# Mutations in a minibinder against a Mor transcription activator domain-containing protein

The target is a Mor transcription activator domain-containing protein from Gammaproteobacteria.

Target sequence: MEMPDLNNIETSQLPHSLQSLIECIGIENAYHLTCAFGGRPKYIPKHRERTKLADVLPAEALDALIERFAGIALEIPKADHFQRQLRNQQIQRESADGLSRSLLADKYGLSLRQIGNIRRQEHHAR

Starting binder sequence: SPPTFEELEREAERVFEEALRKAKSEEEAEDLRRQYRNILAWARRHGSPAALEDLIDDLRVYGQ

The two are predicted to dock like this:
Amino acid sequence: MEMPDLNNIETSQLPHSLQSLIECIGIENAYHLTCAFGGRPKYIPKHRERTKLADVLPAEALDALIERFAGIALEIPKADHFQRQLRNQQIQRESADGLSRSLLADKYGLSLRQIGNIRRQEHHAR
Amino acid sequence: SPPTFEELEREAERVFEEALRKAKSEEEAEDLRRQYRNILAWARRHGSPAALEDLIDDLRVYGQ
């Protein structure tokens, strides 16, 4: 699966539960988990050999998740939290490349006001 | 046609019972019961077929 560029995600703007997950297993693994199971609970087993989590997470991350959350039906945050920021970053890049507000609104299914707001957001990473 | 919520509940029960028969210890059996009860309750509360499908998939891995 292709990994988007997560370097410019503002983690302080994410839900606390997602921040905790990122602290536990790292941002790339957290991203994969939200994509696979976001918006519903995932039971964290005591024994790693018997869960589909191994299909999504490398062994080290799964071990960390088990250490912290074993025996808990952990509600996985929605991938939307990541995807909204990634979308906005792409809009900002395409605007800088010269795409008009009208073209961006059509491409992303957003209103002109929404595109304007996203373009005005100053990302300190530029 | 796709399975109904009730059909998924029945499948989850069948797969849970199979996994429970293959449990290697009382600790594993209790872990399976916790998984089954907690996810089933959540799925019923939210009307979520996806949560049941995930449960079934996990229990099938365990019950192999």

All structures and changes in binding described here are computed predictions, and none has been checked by measurement.

## 1. Isoleucine 39 to leucine, aspartate 58 to serine

With binder isoleucine 39 changed to leucine and aspartate 58 to serine, the modelled complex seems much more loosely bound than the starting one. In helix 2, Leu39 touches target Pro41 but loses Tyr43. In helix 3, Ser58 replaces a salt bridge to target Lys42 with a hydrogen bond. Either loss could contribute, and the start remains the best design so far.

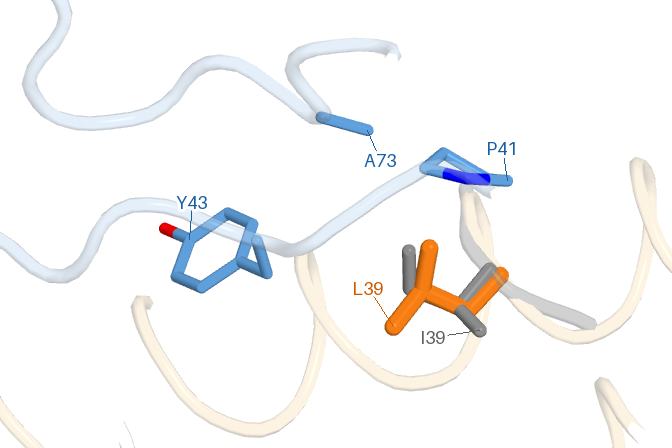
Isoleucine 39 (gray) to leucine (orange), with target Pro41, Tyr43 and Ala73 (blue). In every panel, a dashed line is a polar contact in that particular model; the text goes by what most predictions agree on, which may be fewer bonds.

## 2. Aspartate 54 to histidine

Changing aspartate 54 to histidine makes predicted binding deteriorate sharply. Asp54, in helix 3, lies against target Phe37 and forms a salt bridge with Arg40. Histidine still hydrogen-bonds to that arginine, which suggests that a neutral contact cannot replace the charge pair.

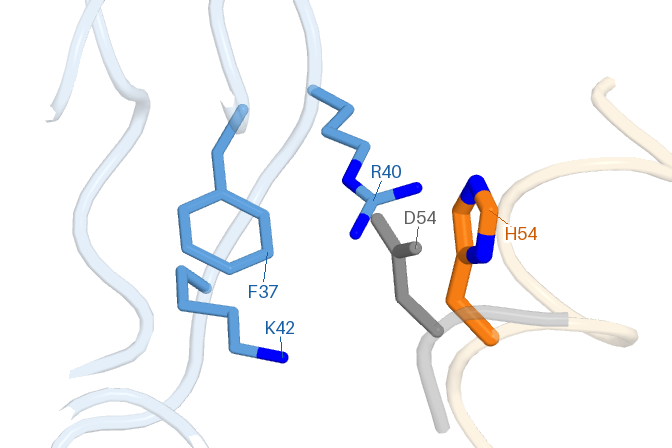
Aspartate 54 to histidine, with target Phe37, Arg40 and Lys42.

## 3. Aspartate 58 to glutamine

When aspartate 58 becomes glutamine, predicted binding goes down. Gln58 keeps the hydrogen bond to the target's Lys52 backbone and adds others to Thr51 and the Arg50 backbone. These apparently do not make up for the lost salt bridge to target Lys42.

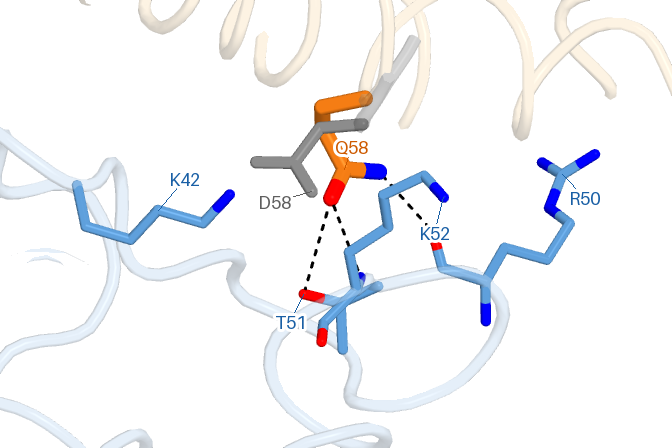
Aspartate 58 to glutamine, with target Lys42, Arg50, Thr51 and Lys52.

## 4. Aspartate 58 to histidine

The aspartate 58 to histidine mutation severely compromises predicted affinity. A bulkier, mostly neutral ring replaces the charge that pairs with target Lys42. The candidate cannot be placed reliably on the target, so its contacts are unknown.

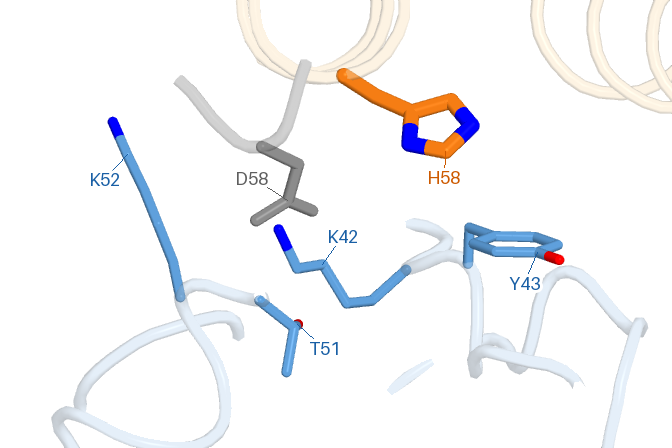
Aspartate 58 to histidine, with target Lys42, Tyr43, Thr51 and Lys52.

## 5. Aspartate 58 to serine

In the modelled complex, the aspartate 58 to serine candidate binds far less favorably than the best design so far. Ser58 hydrogen-bonds to target Lys42 but gives up the salt bridge and the bond to the Lys52 backbone. Serine is thus costly even without the Leu39 of candidate 1.

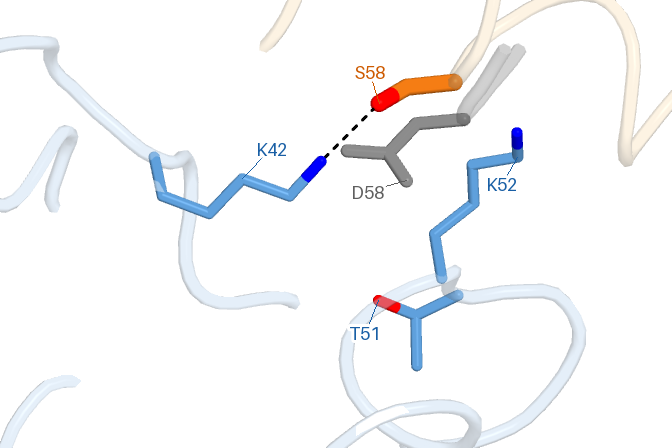
Aspartate 58 to serine, with target Lys42, Thr51 and Lys52.

## 6. Glutamine 35 to phenylalanine, aspartate 58 to methionine

With glutamine 35 changed to phenylalanine and aspartate 58 to methionine, the modelled complex seems far more loosely bound. Hydrophobic side chains replace polar ones that meet target Tyr43 and Lys42, respectively. No dependable binding arrangement emerges, and this candidate alone cannot separate their effects.

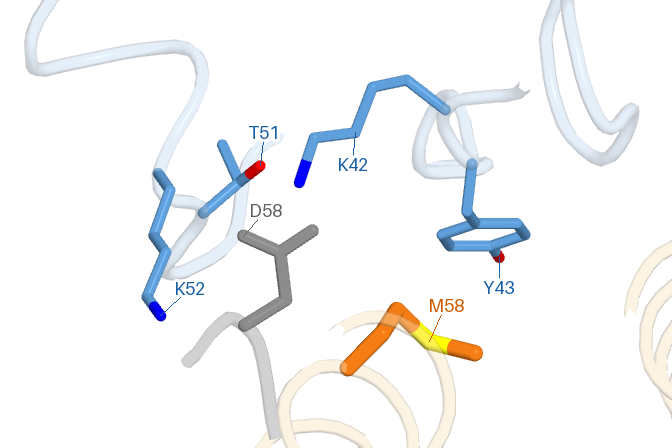
Aspartate 58 to methionine, with target Lys42, Tyr43, Thr51 and Lys52.

## 7. Aspartate 58 to glycine

Changing aspartate 58 to glycine makes predicted binding deteriorate greatly. Glycine has no side chain to offer target Lys42 and may destabilize helix 3, although the binder's placement is too uncertain to confirm either explanation.

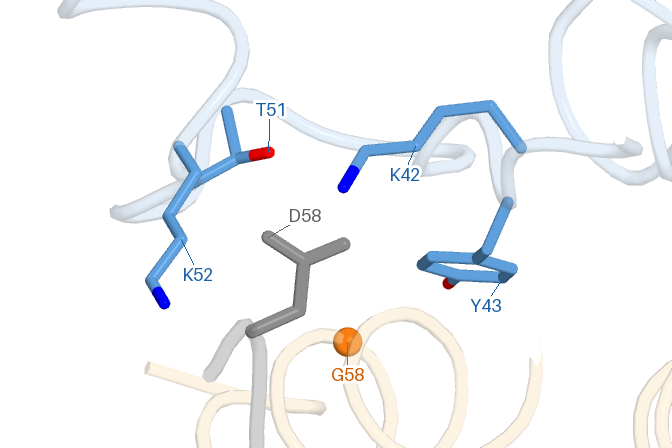
Aspartate 58 to glycine, with target Lys42, Tyr43, Thr51 and Lys52.

## 8. Aspartate 31 to glutamate, aspartate 57 to tyrosine

When aspartate 31 becomes glutamate and aspartate 57 becomes tyrosine, predicted binding falls steeply. Glu31, in helix 2, keeps most contacts with target Tyr43 and Lys46, but its backbone no longer bonds to Tyr43. Tyr57, in helix 3, rests against target Lys52 as the aspartate does. Binder Arg34 and Asp58 also lose hydrogen bonds to the target, and neither mutation can be singled out.

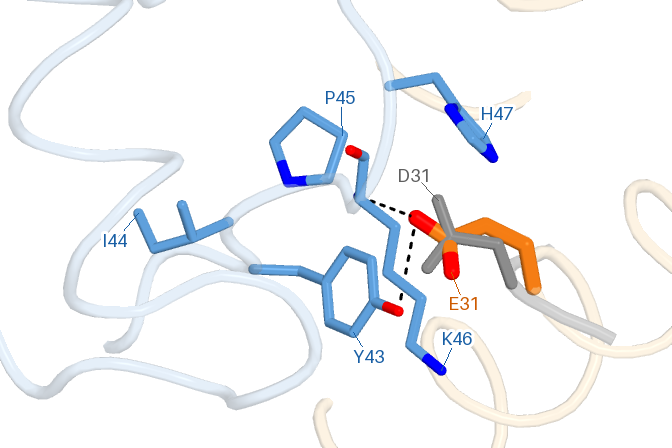
Aspartate 31 to glutamate, with target Tyr43, Ile44, Pro45, Lys46 and His47.

## 9. Aspartate 31 to lysine, tyrosine 62 to histidine

Mutating aspartate 31 to lysine and tyrosine 62 to histidine strongly compromises predicted affinity. Lys31 might repel target Lys46, while His62 shrinks the helix 3 ring that lies against target Arg50. Without a trustworthy structure, both ideas remain tentative.

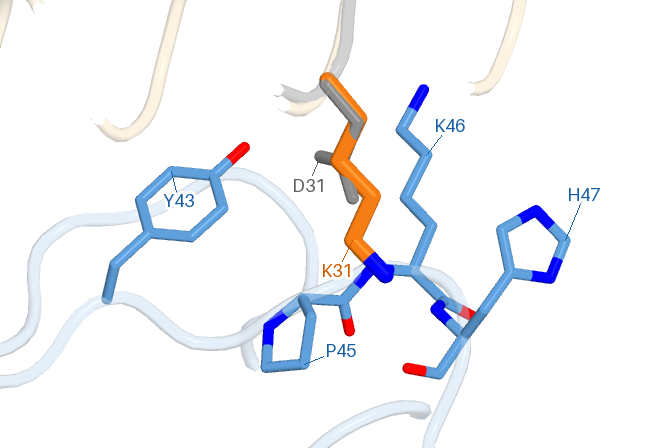
Aspartate 31 to lysine, overlaid on the earlier design's pose, with target Tyr43, Pro45, Lys46 and His47.

## 10. Aspartate 57 to glutamine, aspartate 58 to tyrosine

As modelled, the candidate combining aspartate 57 to glutamine with aspartate 58 to tyrosine binds much less favorably. Its contacts are unresolved, but removing negative charge near target Lys42 and Lys52 is a plausible cause.

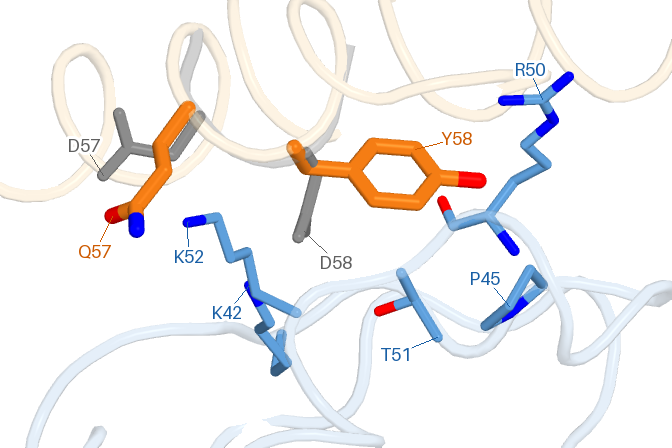
Aspartate 58 to tyrosine and aspartate 57 to glutamine, overlaid on the earlier design's pose, with target Lys42, Pro45, Arg50, Thr51 and Lys52.

## 11. Aspartate 58 to methionine

With aspartate 58 changed to methionine alone, the modelled complex seems about as tightly bound. The binder shifts, and Met58 trades the bonds to target Lys42 and Lys52 for packing against Tyr43. Binder Asp31 gives up contacts with that tyrosine and gains a salt bridge to target Lys46, while binder Ile39 reaches target Ala73. These gains may offset the losses, but the starting design is retained. The comparison also implicates Phe35 in candidate 6, at least alongside Met58.

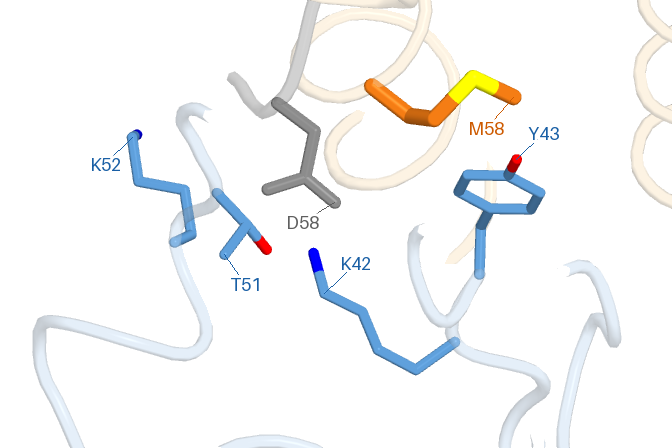
Aspartate 58 to methionine, with target Lys42, Tyr43, Thr51 and Lys52.

## 12. Isoleucine 39 to asparagine, aspartate 58 to glutamate

Changing isoleucine 39 to asparagine and aspartate 58 to glutamate makes predicted binding deteriorate markedly. Asn39 puts a polar group where isoleucine meets target Pro41 and Tyr43, and Glu58 keeps the charge on a longer arm. The structure is too uncertain to show which matters.

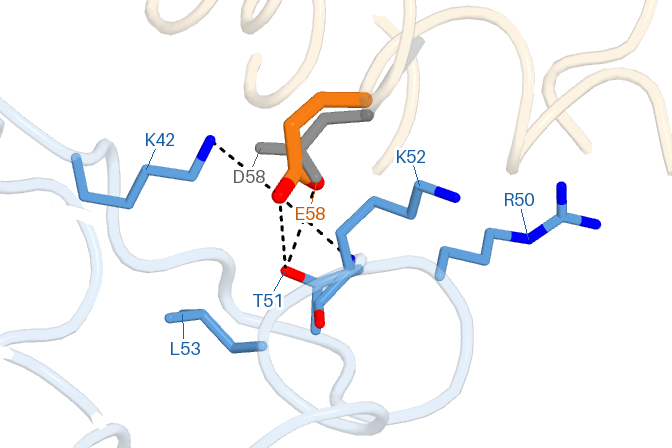
Aspartate 58 to glutamate, with target Lys42, Arg50, Thr51, Lys52 and Leu53.

## 13. Aspartate 31 to valine

When aspartate 31 becomes valine, predicted binding drops sharply. Val31 still touches target Tyr43 and Lys46 but makes none of the aspartate's hydrogen bonds to them. Binder Arg34 and Ile39 also lose hold of that tyrosine, suggesting that the surrounding patch loosens.

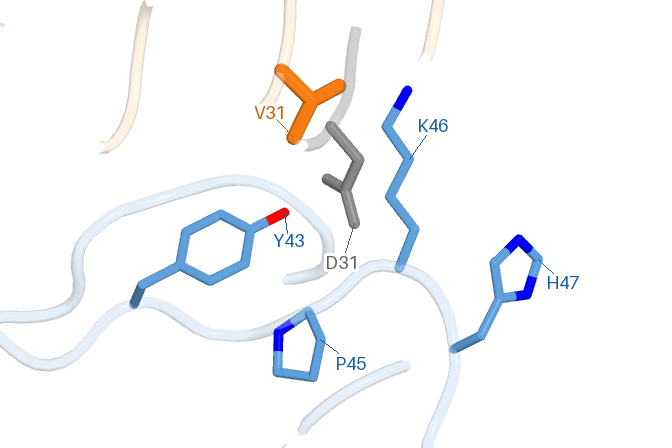
Aspartate 31 to valine, with target Tyr43, Pro45, Lys46 and His47.

## 14. Aspartate 54 to alanine

The aspartate 54 to alanine mutation greatly compromises predicted affinity. Ala54 makes no lasting contact with the target, and binder Trp42 also parts from target Arg40. Together with the histidine result, this points to the salt bridge with Arg40 as an anchor.

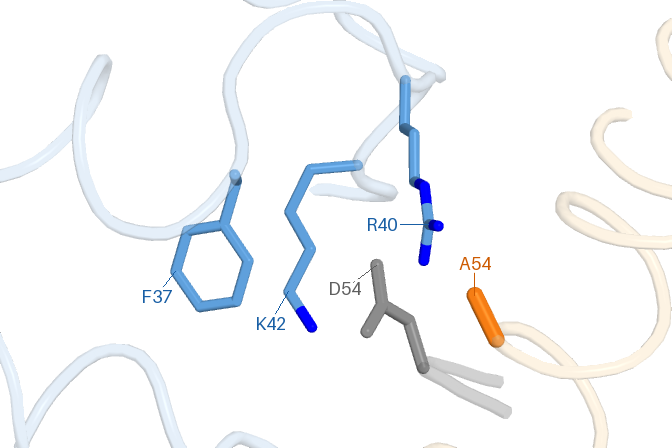
Aspartate 54 to alanine, with target Phe37, Arg40 and Lys42.

## 15. Glutamine 35 to glycine

In the modelled complex, the glutamine 35 to glycine candidate binds more favorably and becomes the best design so far. Gln35, in helix 2, leans on target Tyr43, whereas glycine only grazes Tyr43 and Ala73. The binder shifts: its loop residue Lys24 meets target His47 and forms a salt bridge with Glu49, and its Lys22 backbone bonds to target Arg50. Binder Asp31 loses its grip on target Tyr43 and Lys46. Removing the side chain may make room for this new fit.

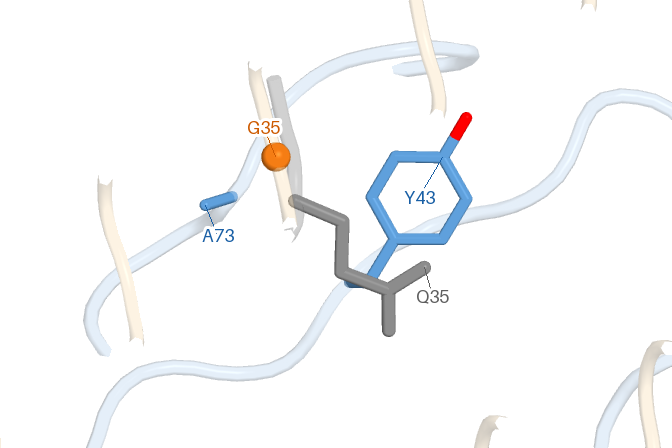
Glutamine 35 to glycine, with the old binder overlaid on the new pose beside target Tyr43 and Ala73.

## 16. Asparagine 38 to leucine

With asparagine 38 changed to leucine in the Gly35 design, the modelled complex seems more loosely bound. Leu38, in helix 2, sits against target Ala73, which asparagine scarcely reaches. The added contact does not explain the decline, and Asn38 stays.

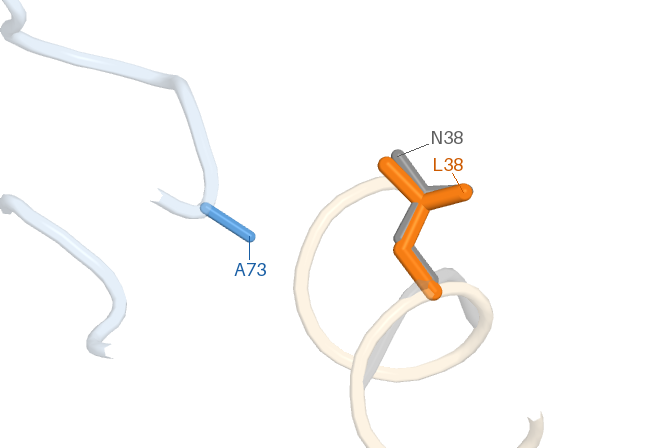
Asparagine 38 to leucine, with target Ala73.

## 17. Glutamate 28 to aspartate, serine 48 to aspartate

Changing glutamate 28 to aspartate and serine 48 to aspartate improves predicted binding over the best design so far. In helix 2, Glu28 bonds to target His47 and Arg50, whereas the shorter Asp28 forms a salt bridge with target Lys46. Loop residue 48 only brushes target Arg40 before and after, although a negative charge may suit that neighbor. Binder Ile39 also gains contact with target Lys42. Neither mutation can be credited alone, and both are carried forward with Gly35.

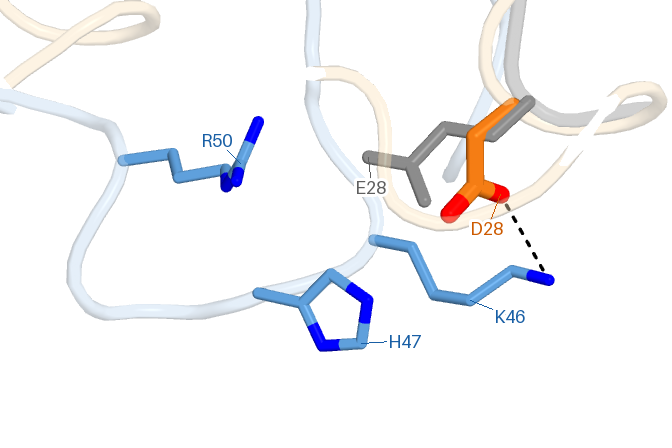
Glutamate 28 to aspartate, with target Lys46, His47 and Arg50.

## 18. Valine 61 to leucine

When valine 61 becomes leucine, predicted binding falls far below that of the best design so far. Both side chains reach from helix 3 to target Arg50, Thr51 and Lys52. Binder Ile39 loses target Lys42, hinting that the extra bulk disturbs the fit, but the contacts do little to explain so large a drop.

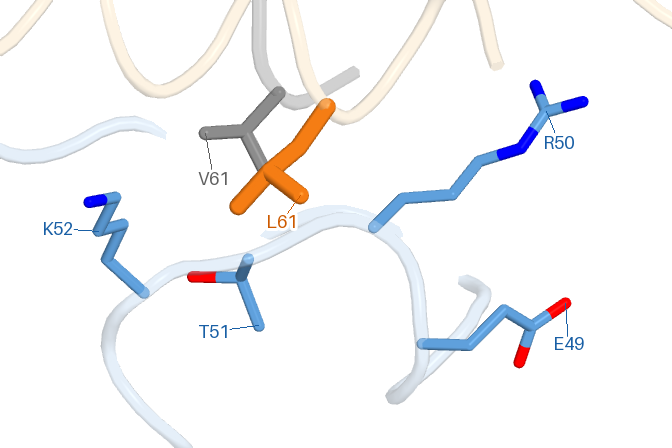
Valine 61 to leucine, with target Glu49, Arg50, Thr51 and Lys52.

## 19. Aspartate 31 to glutamate

The aspartate 31 to glutamate mutation severely compromises predicted affinity. In the best design so far, Asp31 rests on target Gly71. Glu31 instead engages target Tyr43, Pro45 and Lys46, while binder Lys24, Leu32 and Ile39 lose contacts with target His47, Tyr43 and Lys42, respectively. The longer side chain appears to gain its partners at the expense of the wider interface.

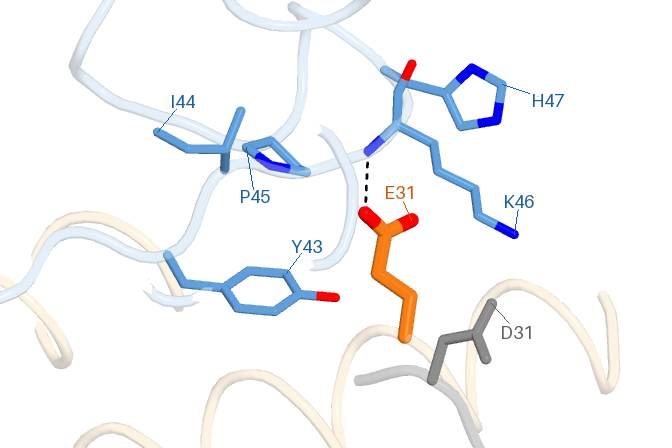
Aspartate 31 to glutamate, with the old binder overlaid on the new pose beside target Tyr43, Ile44, Pro45, Lys46 and His47.

## The final design and what the predictions favor

Candidate 17 is the best overall and is predicted to bind far better than the start. It carries glutamate 28 to aspartate, glutamine 35 to glycine and serine 48 to aspartate, and its interface is modelled with confidence.

Final sequence: SPPTFEELEREAERVFEEALRKAKSEEDAEDLRRGYRNILAWARRHGDPAALEDLIDDLRVYGQ

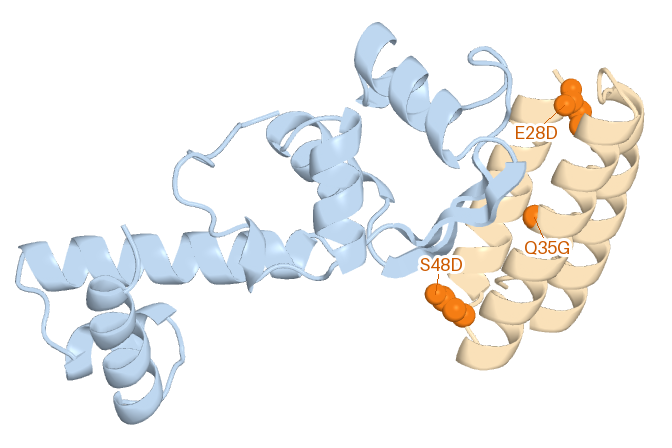
The final complex, with the target pale blue, the binder pale orange and side chains that differ from the start as orange spheres.

The predictions favor acidic side chains facing this target's basic surface. Binder Asp54 pairs with target Arg40, binder Asp58 with target Lys42, and binder Glu27 and Asp28 with target Lys46. Binder Lys24 supplies the opposite pairing, with target Glu49. Hydrophobic and aromatic residues provide the packing: binder Leu32, Ile39 and Trp42 cover the target strand from Arg40 to Tyr43, and binder Val61 and Tyr62 lie against target Arg50.

The predictions also favor compact binder residues at several positions: glycine at 35, aspartate at 31 and valine at 61. They argue against removing the charge at 54, lengthening the side chain at 31 or making it hydrophobic, and placing leucine at 38 or 61. Aspartate is the safest choice at 58, where only methionine, with the binder shifted, matches it among the replacements tried.